Study questions on a minibinder for a Knr4/Smi1-like domain-containing protein

The target is a Knr4/Smi1-like domain-containing protein from Planctomycetaceae, and the binder is a 79-residue minibinder.

Target sequence: MIRIKELLEQIADLTAEDQDEFEITVQLQDPLSADELKSLIDKMRLPQELRDFYTVTNGMQLLSAELYDADSLQYAQGFITFHSFGNGDFTCIATKKSEYPEGSMLFMNHSPDVLVPVADSLHDWMEKVVAEIQAKGCLLHPADYYRHPDEQGVYGHVLNELKSKGGELHS

Starting binder, the first incumbent: SIREEFRRLFEEIRDGYLEVRDNITDKDERIRILKDLKRRTYRLIKDYGRKISFEDSAELFSLLRRVSALLLKEKRRKN

All structures here are modelled, and every effect on binding is read from a computed interface score, not from an experiment.

I only have budget for variants that improve binding. Does the candidate with K to H at position 35, R to F at 50, I to S at 52 and L to D at 72 qualify? In the incumbent, K35 (helix 2) rests on target D18, loop residue R50 on N87 and G88, and L72 (helix 3) on K136, while loop residue I52 only grazes S171.

Prediction: It doesn't; binding is expected to fall a long way, and the incumbent stays. The model gives no trustworthy pose, so new contacts can't be read. Swapping greasy L72 for a charged residue may hurt, but the changes came together and none can be singled out.

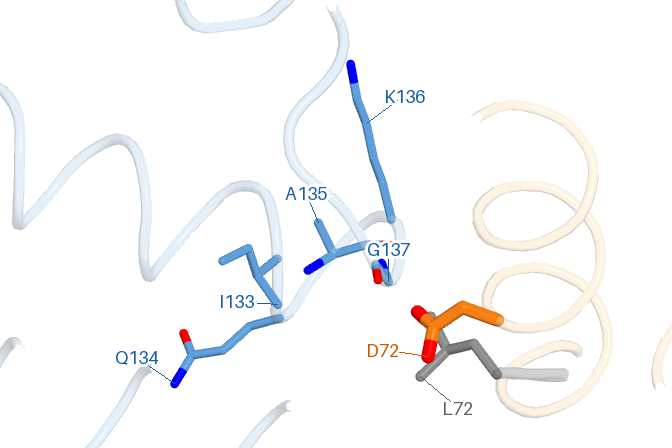
L to D at position 72 near target residues I133 to G137, with the old side chain gray, the new one orange and the target's residues blue. Dashes in these pictures mark polar contacts in a single prediction; a bond that most other predictions lack is treated as absent in the text.

True or false: I to T at position 52, S to Y at 57 and L to T at 72 make the binder a weaker binder of the target. I52 and S57 (start of helix 3) merely brush target S171, S57 also brushes N87, and L72 lies against K136.

Prediction: True; it is modelled as far weaker, and the incumbent stays. Y57 now leans on N87, but T72 only skims Q134 and G137, and T52 holds nothing steadily. The pose moves, costing I45 its contact with S64, F61 its contact with N87 and L71 its contact with D18. The bulk of Y57 may contribute to the shift.

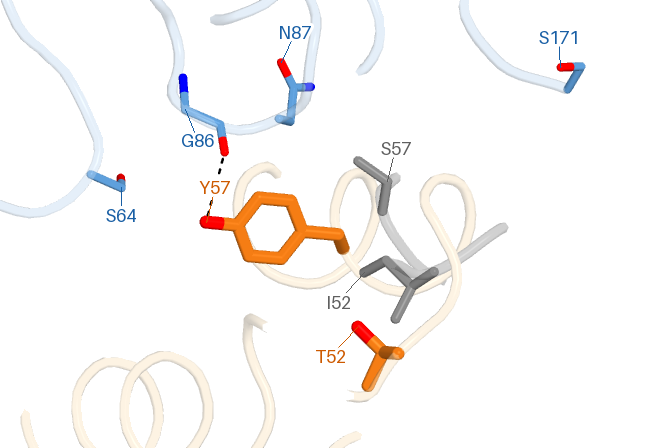
S to Y at position 57 and I to T at 52, beside target residues S64, G86, N87 and S171.

For binding to the target, is the variant with I to P at position 45, G to P at 49, L to A at 64 and L to E at 71 an upgrade or a downgrade? I45 (helix 2) sits on target S64 and L71 (helix 3) on D18. Loop residue G49 touches G86, N87 and S171 lightly, and L64 (helix 3) does the same to C138.

Prediction: A downgrade, and a large one; the incumbent stays. No reliable pose emerges. Proline fits poorly inside a helix, so the change at 45 is a likely contributor, though not a proven one.

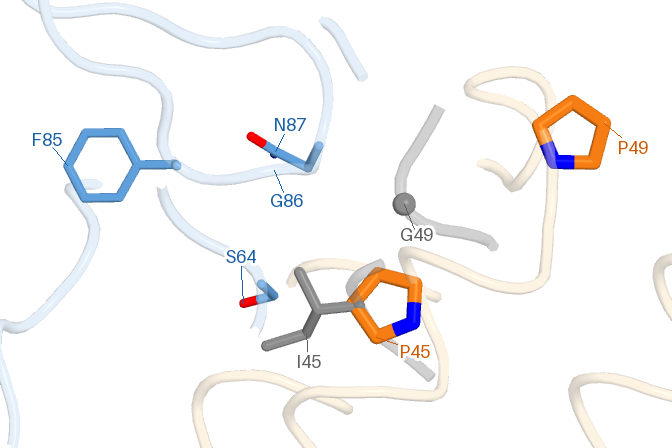
I to P at position 45 and G to P at 49, laid onto the earlier design's pose near target residues S64, F85, G86 and N87.

Should I prioritize Y to M at position 42, K to E at 46 and F to T at 61 when choosing which binders to make? Y42 (helix 2) covers target L63 and S64, K46 one turn along also meets S64, and F61 (helix 3) lies against N87 and H141.

Prediction: No, deprioritize it; binding is expected to drop sharply, and the incumbent stays. The new contacts can't be trusted. Replacing the broad aromatic F61 with small threonine may remove useful packing, but this candidate doesn't isolate it.

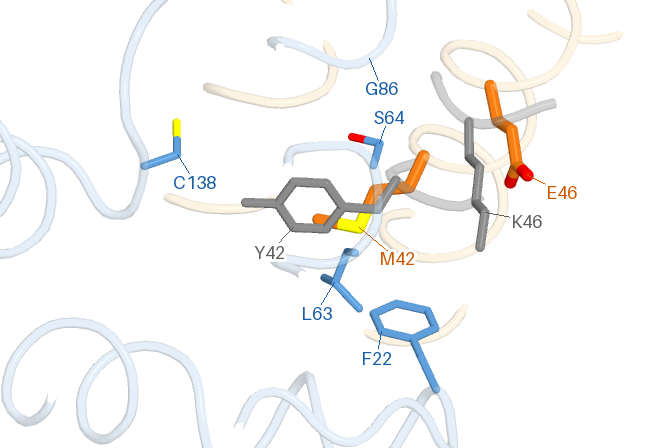
Y to M at position 42 and K to E at 46, near target residues F22, L63, S64, G86 and C138.

I only have budget for variants that improve binding. Does K to R at position 38, S to N at 62 and R to W at 65 qualify? K38 (helix 2) packs on target D18, forms a salt bridge with it and hydrogen-bonds to the backbone of G137. In helix 3, S62 makes a backbone hydrogen bond to D144, while R65 packs on L140 and D144, hydrogen-bonds to D144's backbone and pairs with E151.

Prediction: It qualifies; binding is expected to improve, and this candidate becomes the incumbent. R38 now packs on L63. N62 keeps its backbone bond and adds a hydrogen bond to H148. W65 spreads over C138, L140, D144, H148 and E151. That wide aromatic surface may outweigh the lost salt bridges, though the changes aren't separated.

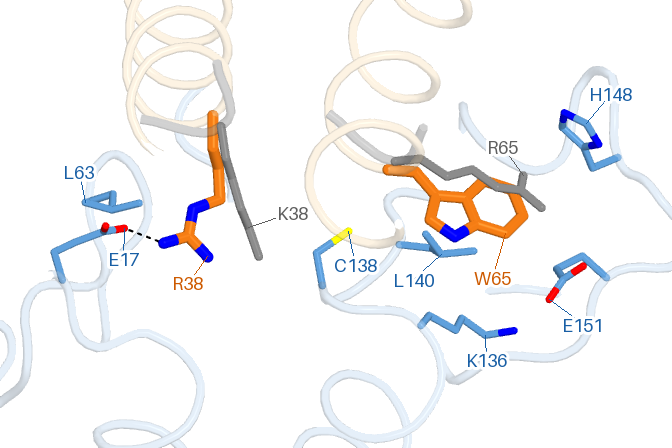
R to W at position 65 and K to R at 38, with target residues E17, L63, K136, C138, L140, H148 and E151.

True or false: E to W at position 55, R to N at 66 and S to W at 68 make the binder a weaker binder of the target. All three lie in helix 3: E55 packs on and hydrogen-bonds to target Y146, R66 hydrogen-bonds to H148, and S68 nestles against G137 and C138.

Prediction: True; it is computed to be much weaker, and the incumbent stays. The complex has no dependable pose. Tryptophan may simply be too large where small S68 sits close to the target.

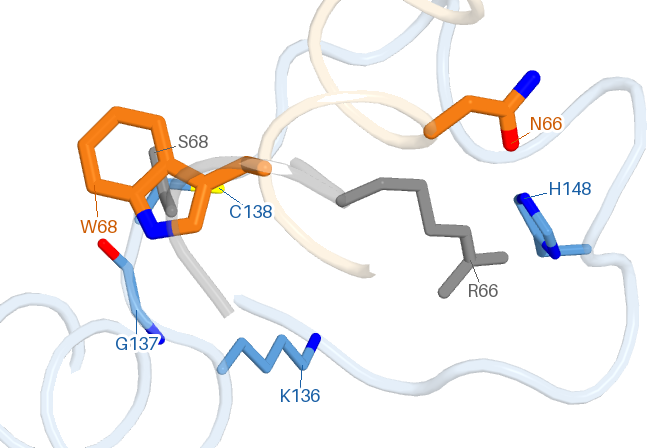
S to W at position 68 and R to N at 66, near target residues K136, G137, C138 and H148.

For binding to the target, is the variant with R to L at position 39, R to L at 50 and N to F at 62 an upgrade or a downgrade? R39 (helix 2) packs on target F22 and I24, R50 on N87 and G88, and N62 bonds to D144 through its backbone and to H148.

Prediction: Neither; a sideways move, with binding expected to be about the same, so the incumbent stays. L39 keeps its neighbors, L50 touches N87 and H110, and F62 keeps the backbone bond while packing on H148. Contacts from E55 to Y146, A58 to A143 and R66 to H148 disappear. Greasy packing may roughly offset the lost polar contacts.

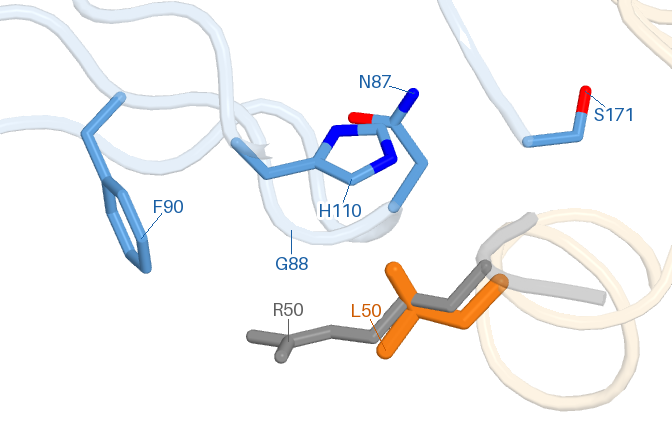
R to L at position 50, with target residues N87, G88, F90, H110 and S171.

Should I prioritize Y to I at position 42, I to V at 45, E to L at 59 and A to S at 69? Y42 packs on target L63 and S64, and I45 on G86 and N87. In helix 3, E59 has no steady target contact and A69 barely reaches K136.

Prediction: Yes, prioritize it; binding is expected to rise, and this candidate becomes the incumbent. I42 holds the same pair, V45 meets S64 and G86, and positions 59 and 69 behave as before. E55 loses Y146. These contacts don't explain the gain.

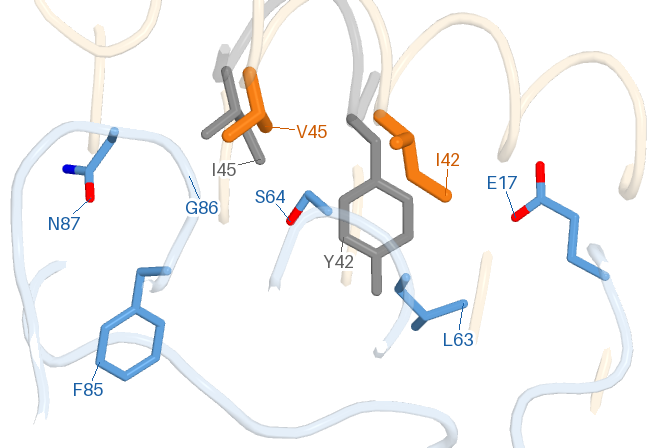
I to V at position 45 and Y to I at 42, near target residues E17, L63, S64, F85, G86 and N87.

I only have budget for variants that improve binding. Does R to Y at position 39, V to I at 45, F to D at 61 and L to I at 72 qualify? R39 now just grazes target E17, V45 packs on S64 and G86, F61 on N87 and H141, and L72 on G137.

Prediction: It doesn't; binding is expected to fall steeply, and the incumbent stays. Y39 reaches I24, I72 touches Q134 and G137, and R38 gains a salt bridge with D18, but I45 loses steady contact. D61 lies near D144, and repulsion between the two acids is a plausible cost.

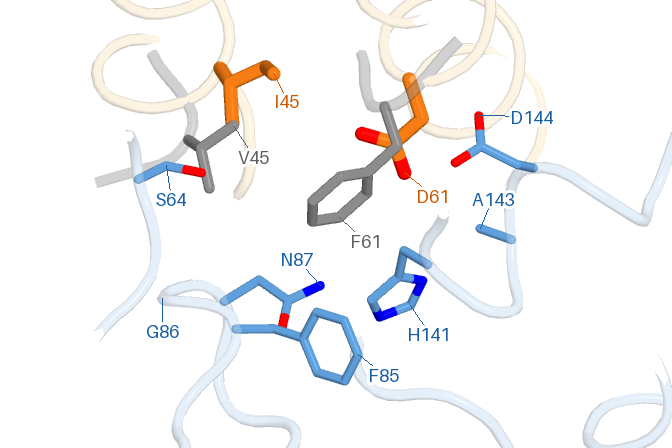
F to D at position 61 and V to I at 45, with target residues S64, F85, G86, N87, H141, A143 and D144.

True or false: K to I at position 46, A to L at 58, S to V at 68 and L to Q at 72 make the binder a weaker binder of the target. K46 hydrogen-bonds to target Q61 and packs on S64, A58 (helix 3) sits on A143 and Y146, S68 on G137 and C138, and L72 on G137.

Prediction: True; it is predicted to be far weaker, and the incumbent stays. No pose is firm enough to interpret. Larger side chains at 58 and 68 may crowd the target, but the blame can't be divided.

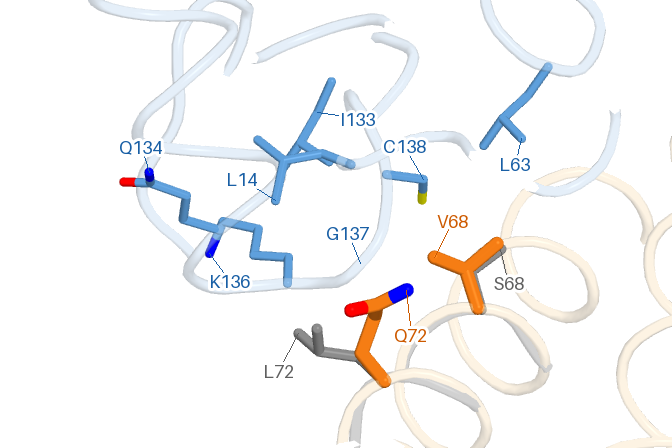
L to Q at position 72 and S to V at 68, laid onto the earlier design's pose near target residues including Q134, K136, G137 and C138.

For binding to the target, is the variant with A to S at position 58, F to Y at 61 and W to E at 65 an upgrade or a downgrade? A58 packs on target A143 and Y146, F61 on N87 and H141, and W65 on C138, L140, D144, H148 and E151.

Prediction: A downgrade, and a large one; the incumbent stays. S58 keeps A143 and hydrogen-bonds to R147, and Y61 keeps both neighbors. E65 retains only C138 and L140. Trading a broad aromatic for an acid, in a region that holds D144 and E151, is the likeliest cost.

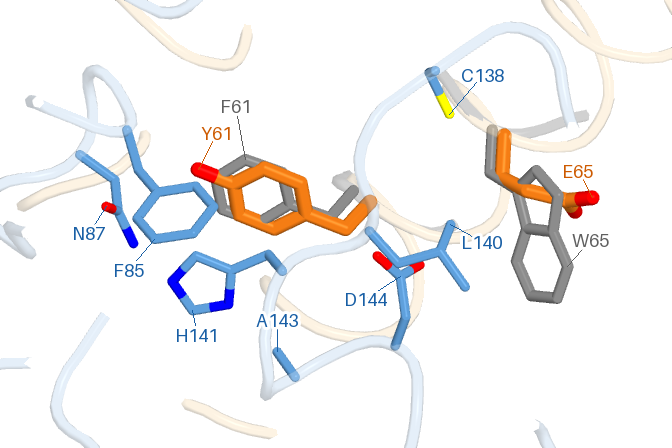
W to E at position 65 and F to Y at 61, with target residues F85, N87, C138, L140, H141, A143 and D144.

Should I prioritize R to Q at position 38, V to G at 45 and S to R at 68? R38 packs on target E17 and L63 and forms a salt bridge with E17, V45 rests on S64 and G86, and S68 on G137 and C138.

Prediction: No, deprioritize it; binding is expected to fall heavily, and the incumbent stays. The modelled pose is too uncertain to read. Uncharged glutamine can't replace the salt bridge to E17, which may matter, but the other changes could too.

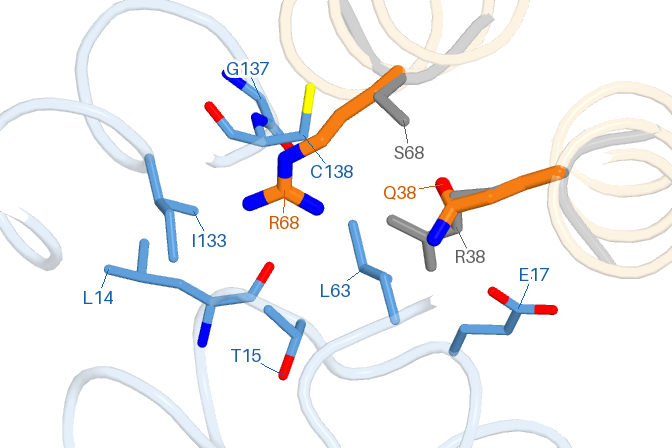
S to R at position 68 and R to Q at 38, laid onto the earlier design's pose near target residues including E17, L63, G137 and C138.

I only have budget for variants that improve binding. Does S to Q at position 53, E to Y at 55, W to R at 65 and R to Y at 76 qualify? Loop residue S53 skims target S171, E55 holds nothing steadily, W65 covers C138, L140, D144, H148 and E151, and R76 (helix 3) hydrogen-bonds to the backbone of Q134.

Prediction: It doesn't; binding is expected to drop markedly, and the incumbent stays. Q53 still skims S171, and Y55 hydrogen-bonds to R147. R65 pairs with E151 and packs on C138 and L140, but lies near like-charged K136. Y76 has no steady contact, A58 loses A143 and Y146, and N62 loses H148. The salt bridge probably doesn't repay the lost aromatic surface.

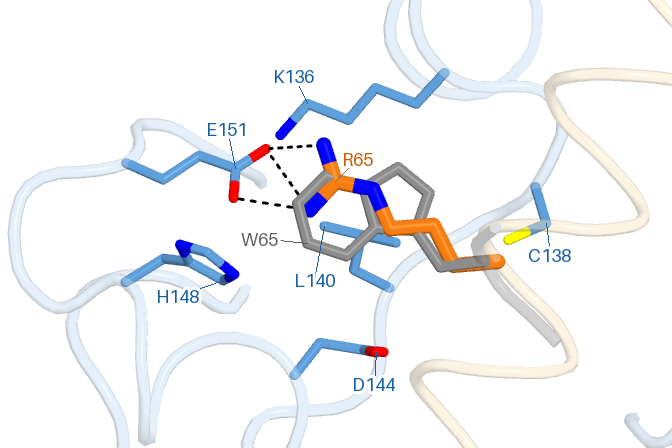
W to R at position 65, with target residues K136, C138, L140, D144, H148 and E151.

True or false: R to I at position 38, R to E at 50 and N to S at 62 make the binder a weaker binder of the target. R38 packs on target L63 and E17 and pairs with E17, R50 packs on N87 and G88, and N62 bonds to D144 through its backbone and to H148.

Prediction: True; it is modelled as far weaker, and the incumbent stays. The pose can't be relied on. Isoleucine has no charge to offer E17, one possible cause among the three changes.

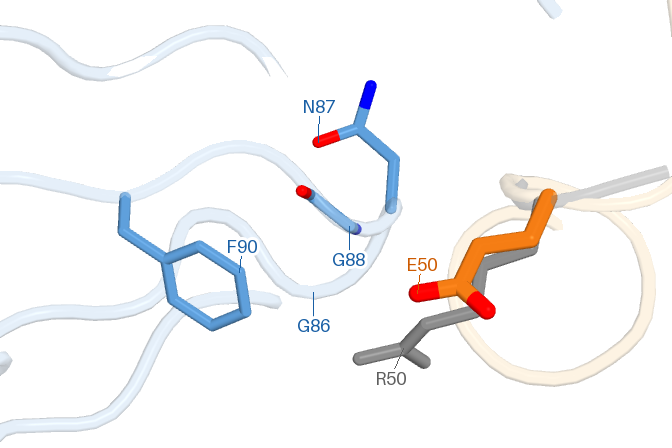
R to E at position 50, laid onto the earlier design's pose near target residues G86, N87, G88 and F90.

For binding to the target, is the variant with R to M at position 38, S to K at 53 and R to P at 66 an upgrade or a downgrade? R38 packs on target E17 and L63 with a salt bridge to E17, S53 brushes S171, and R66 (helix 3) hydrogen-bonds to H148.

Prediction: A downgrade, again large; the incumbent stays. M38 packs on F22 and L63, while K53 and P66 hold nothing steadily. The pose shifts: F61 gains F85, and W65 and L72 gain K136, but R50 loses G88 and F54 loses A143 and Y146. Proline within helix 3 may be part of the trouble.

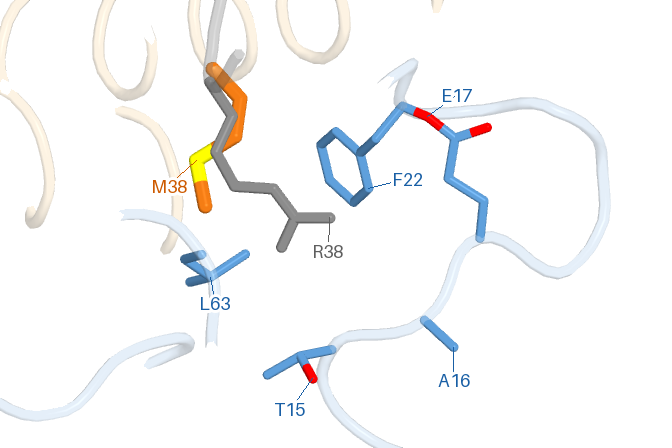
R to M at position 38, with target residues T15, A16, E17, F22 and L63.

Should I prioritize R to Q at position 38, R to I at 39, F to Q at 61 and K to W at 75? R38 packs on target E17 and L63 and pairs with E17, R39 grazes E17, F61 packs on N87 and H141, and K75 (helix 3) barely meets A16.

Prediction: No, deprioritize it; binding is expected to fall far, and the incumbent stays. No convincing pose appears. Polar glutamine lacks the aromatic face of F61, a plausible but unisolated loss.

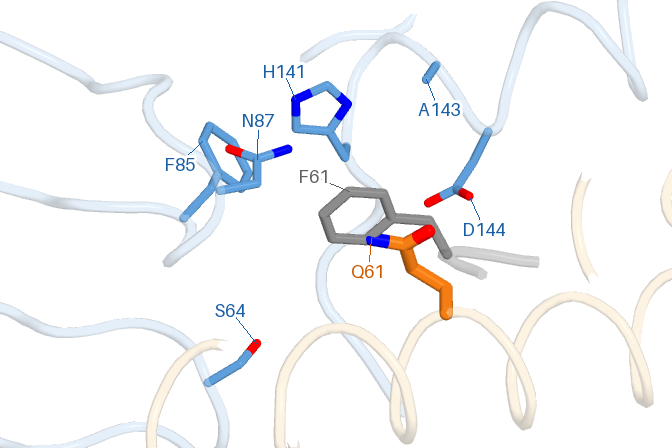
F to Q at position 61, with target residues S64, F85, N87, H141, A143 and D144.

I only have budget for variants that improve binding. Does K to Y at position 35, R to P at 38 and F to P at 61 qualify? K35 lightly touches target E17, R38 packs on E17 and L63 and pairs with E17, and F61 packs on N87 and H141.

Prediction: It doesn't; binding is expected to collapse, and the incumbent stays. The model finds no credible pose. Prolines within helices 2 and 3 probably disturb both.

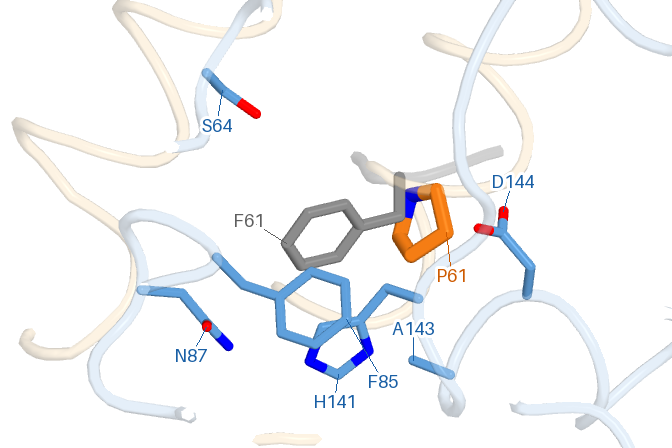
F to P at position 61, laid onto the earlier design's pose near target residues S64, F85, N87, H141, A143 and D144.

The best design overall is therefore the incumbent that carries R38, I42, V45, L59, N62, W65 and S69. It is predicted to bind far better than the starting binder, with a confidently modelled interface.

Final binder: SIREEFRRLFEEIRDGYLEVRDNITDKDERIRILKDLRRRTIRLVKDYGRKISFEDSALLFNLLWRVSSLLLKEKRRKN

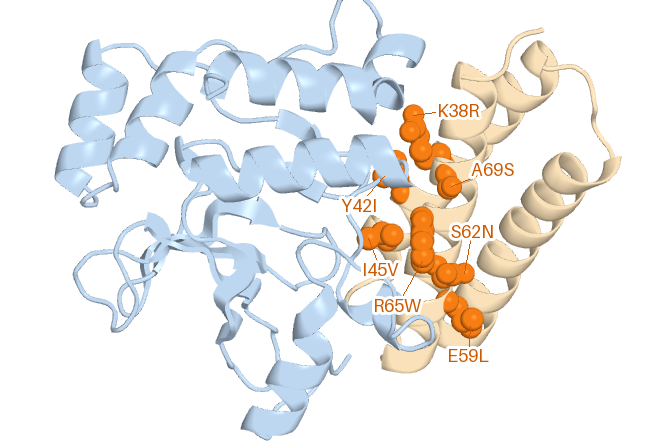
The whole final complex, target pale blue and binder pale orange, with the side chains that differ from the start shown as orange spheres.

What does this target want from a binder? The predictions favor a broad aromatic at 65, where tryptophan covers target C138, L140, D144, H148 and E151; arginine and glutamate there both came in losing candidates. They also favor phenylalanine at 61, against N87 and H141. Tyrosine kept those contacts in a losing group, so its own effect is unclear. Arginine at 38 suits acidic E17, and every replacement tried there came in a losing group.

Near L63, S64 and G86, modest greasy residues work at 42 and 45. Small residues look safest at 58 and 68, beside A143 and Y146 and beside G137 and C138, and leucine remains the best-supported choice at 72. Polar contacts from K46 to Q61, N62 to H148 and R76 to the backbone of Q134 are worth keeping where possible. Positions 39, 50 and 62 together tolerated greasy replacements without a predicted gain.

Avoid prolines inside the helices, acids near D144, and bulky side chains at 68. Because the changes were always tested in groups, treat these as leanings rather than settled rules.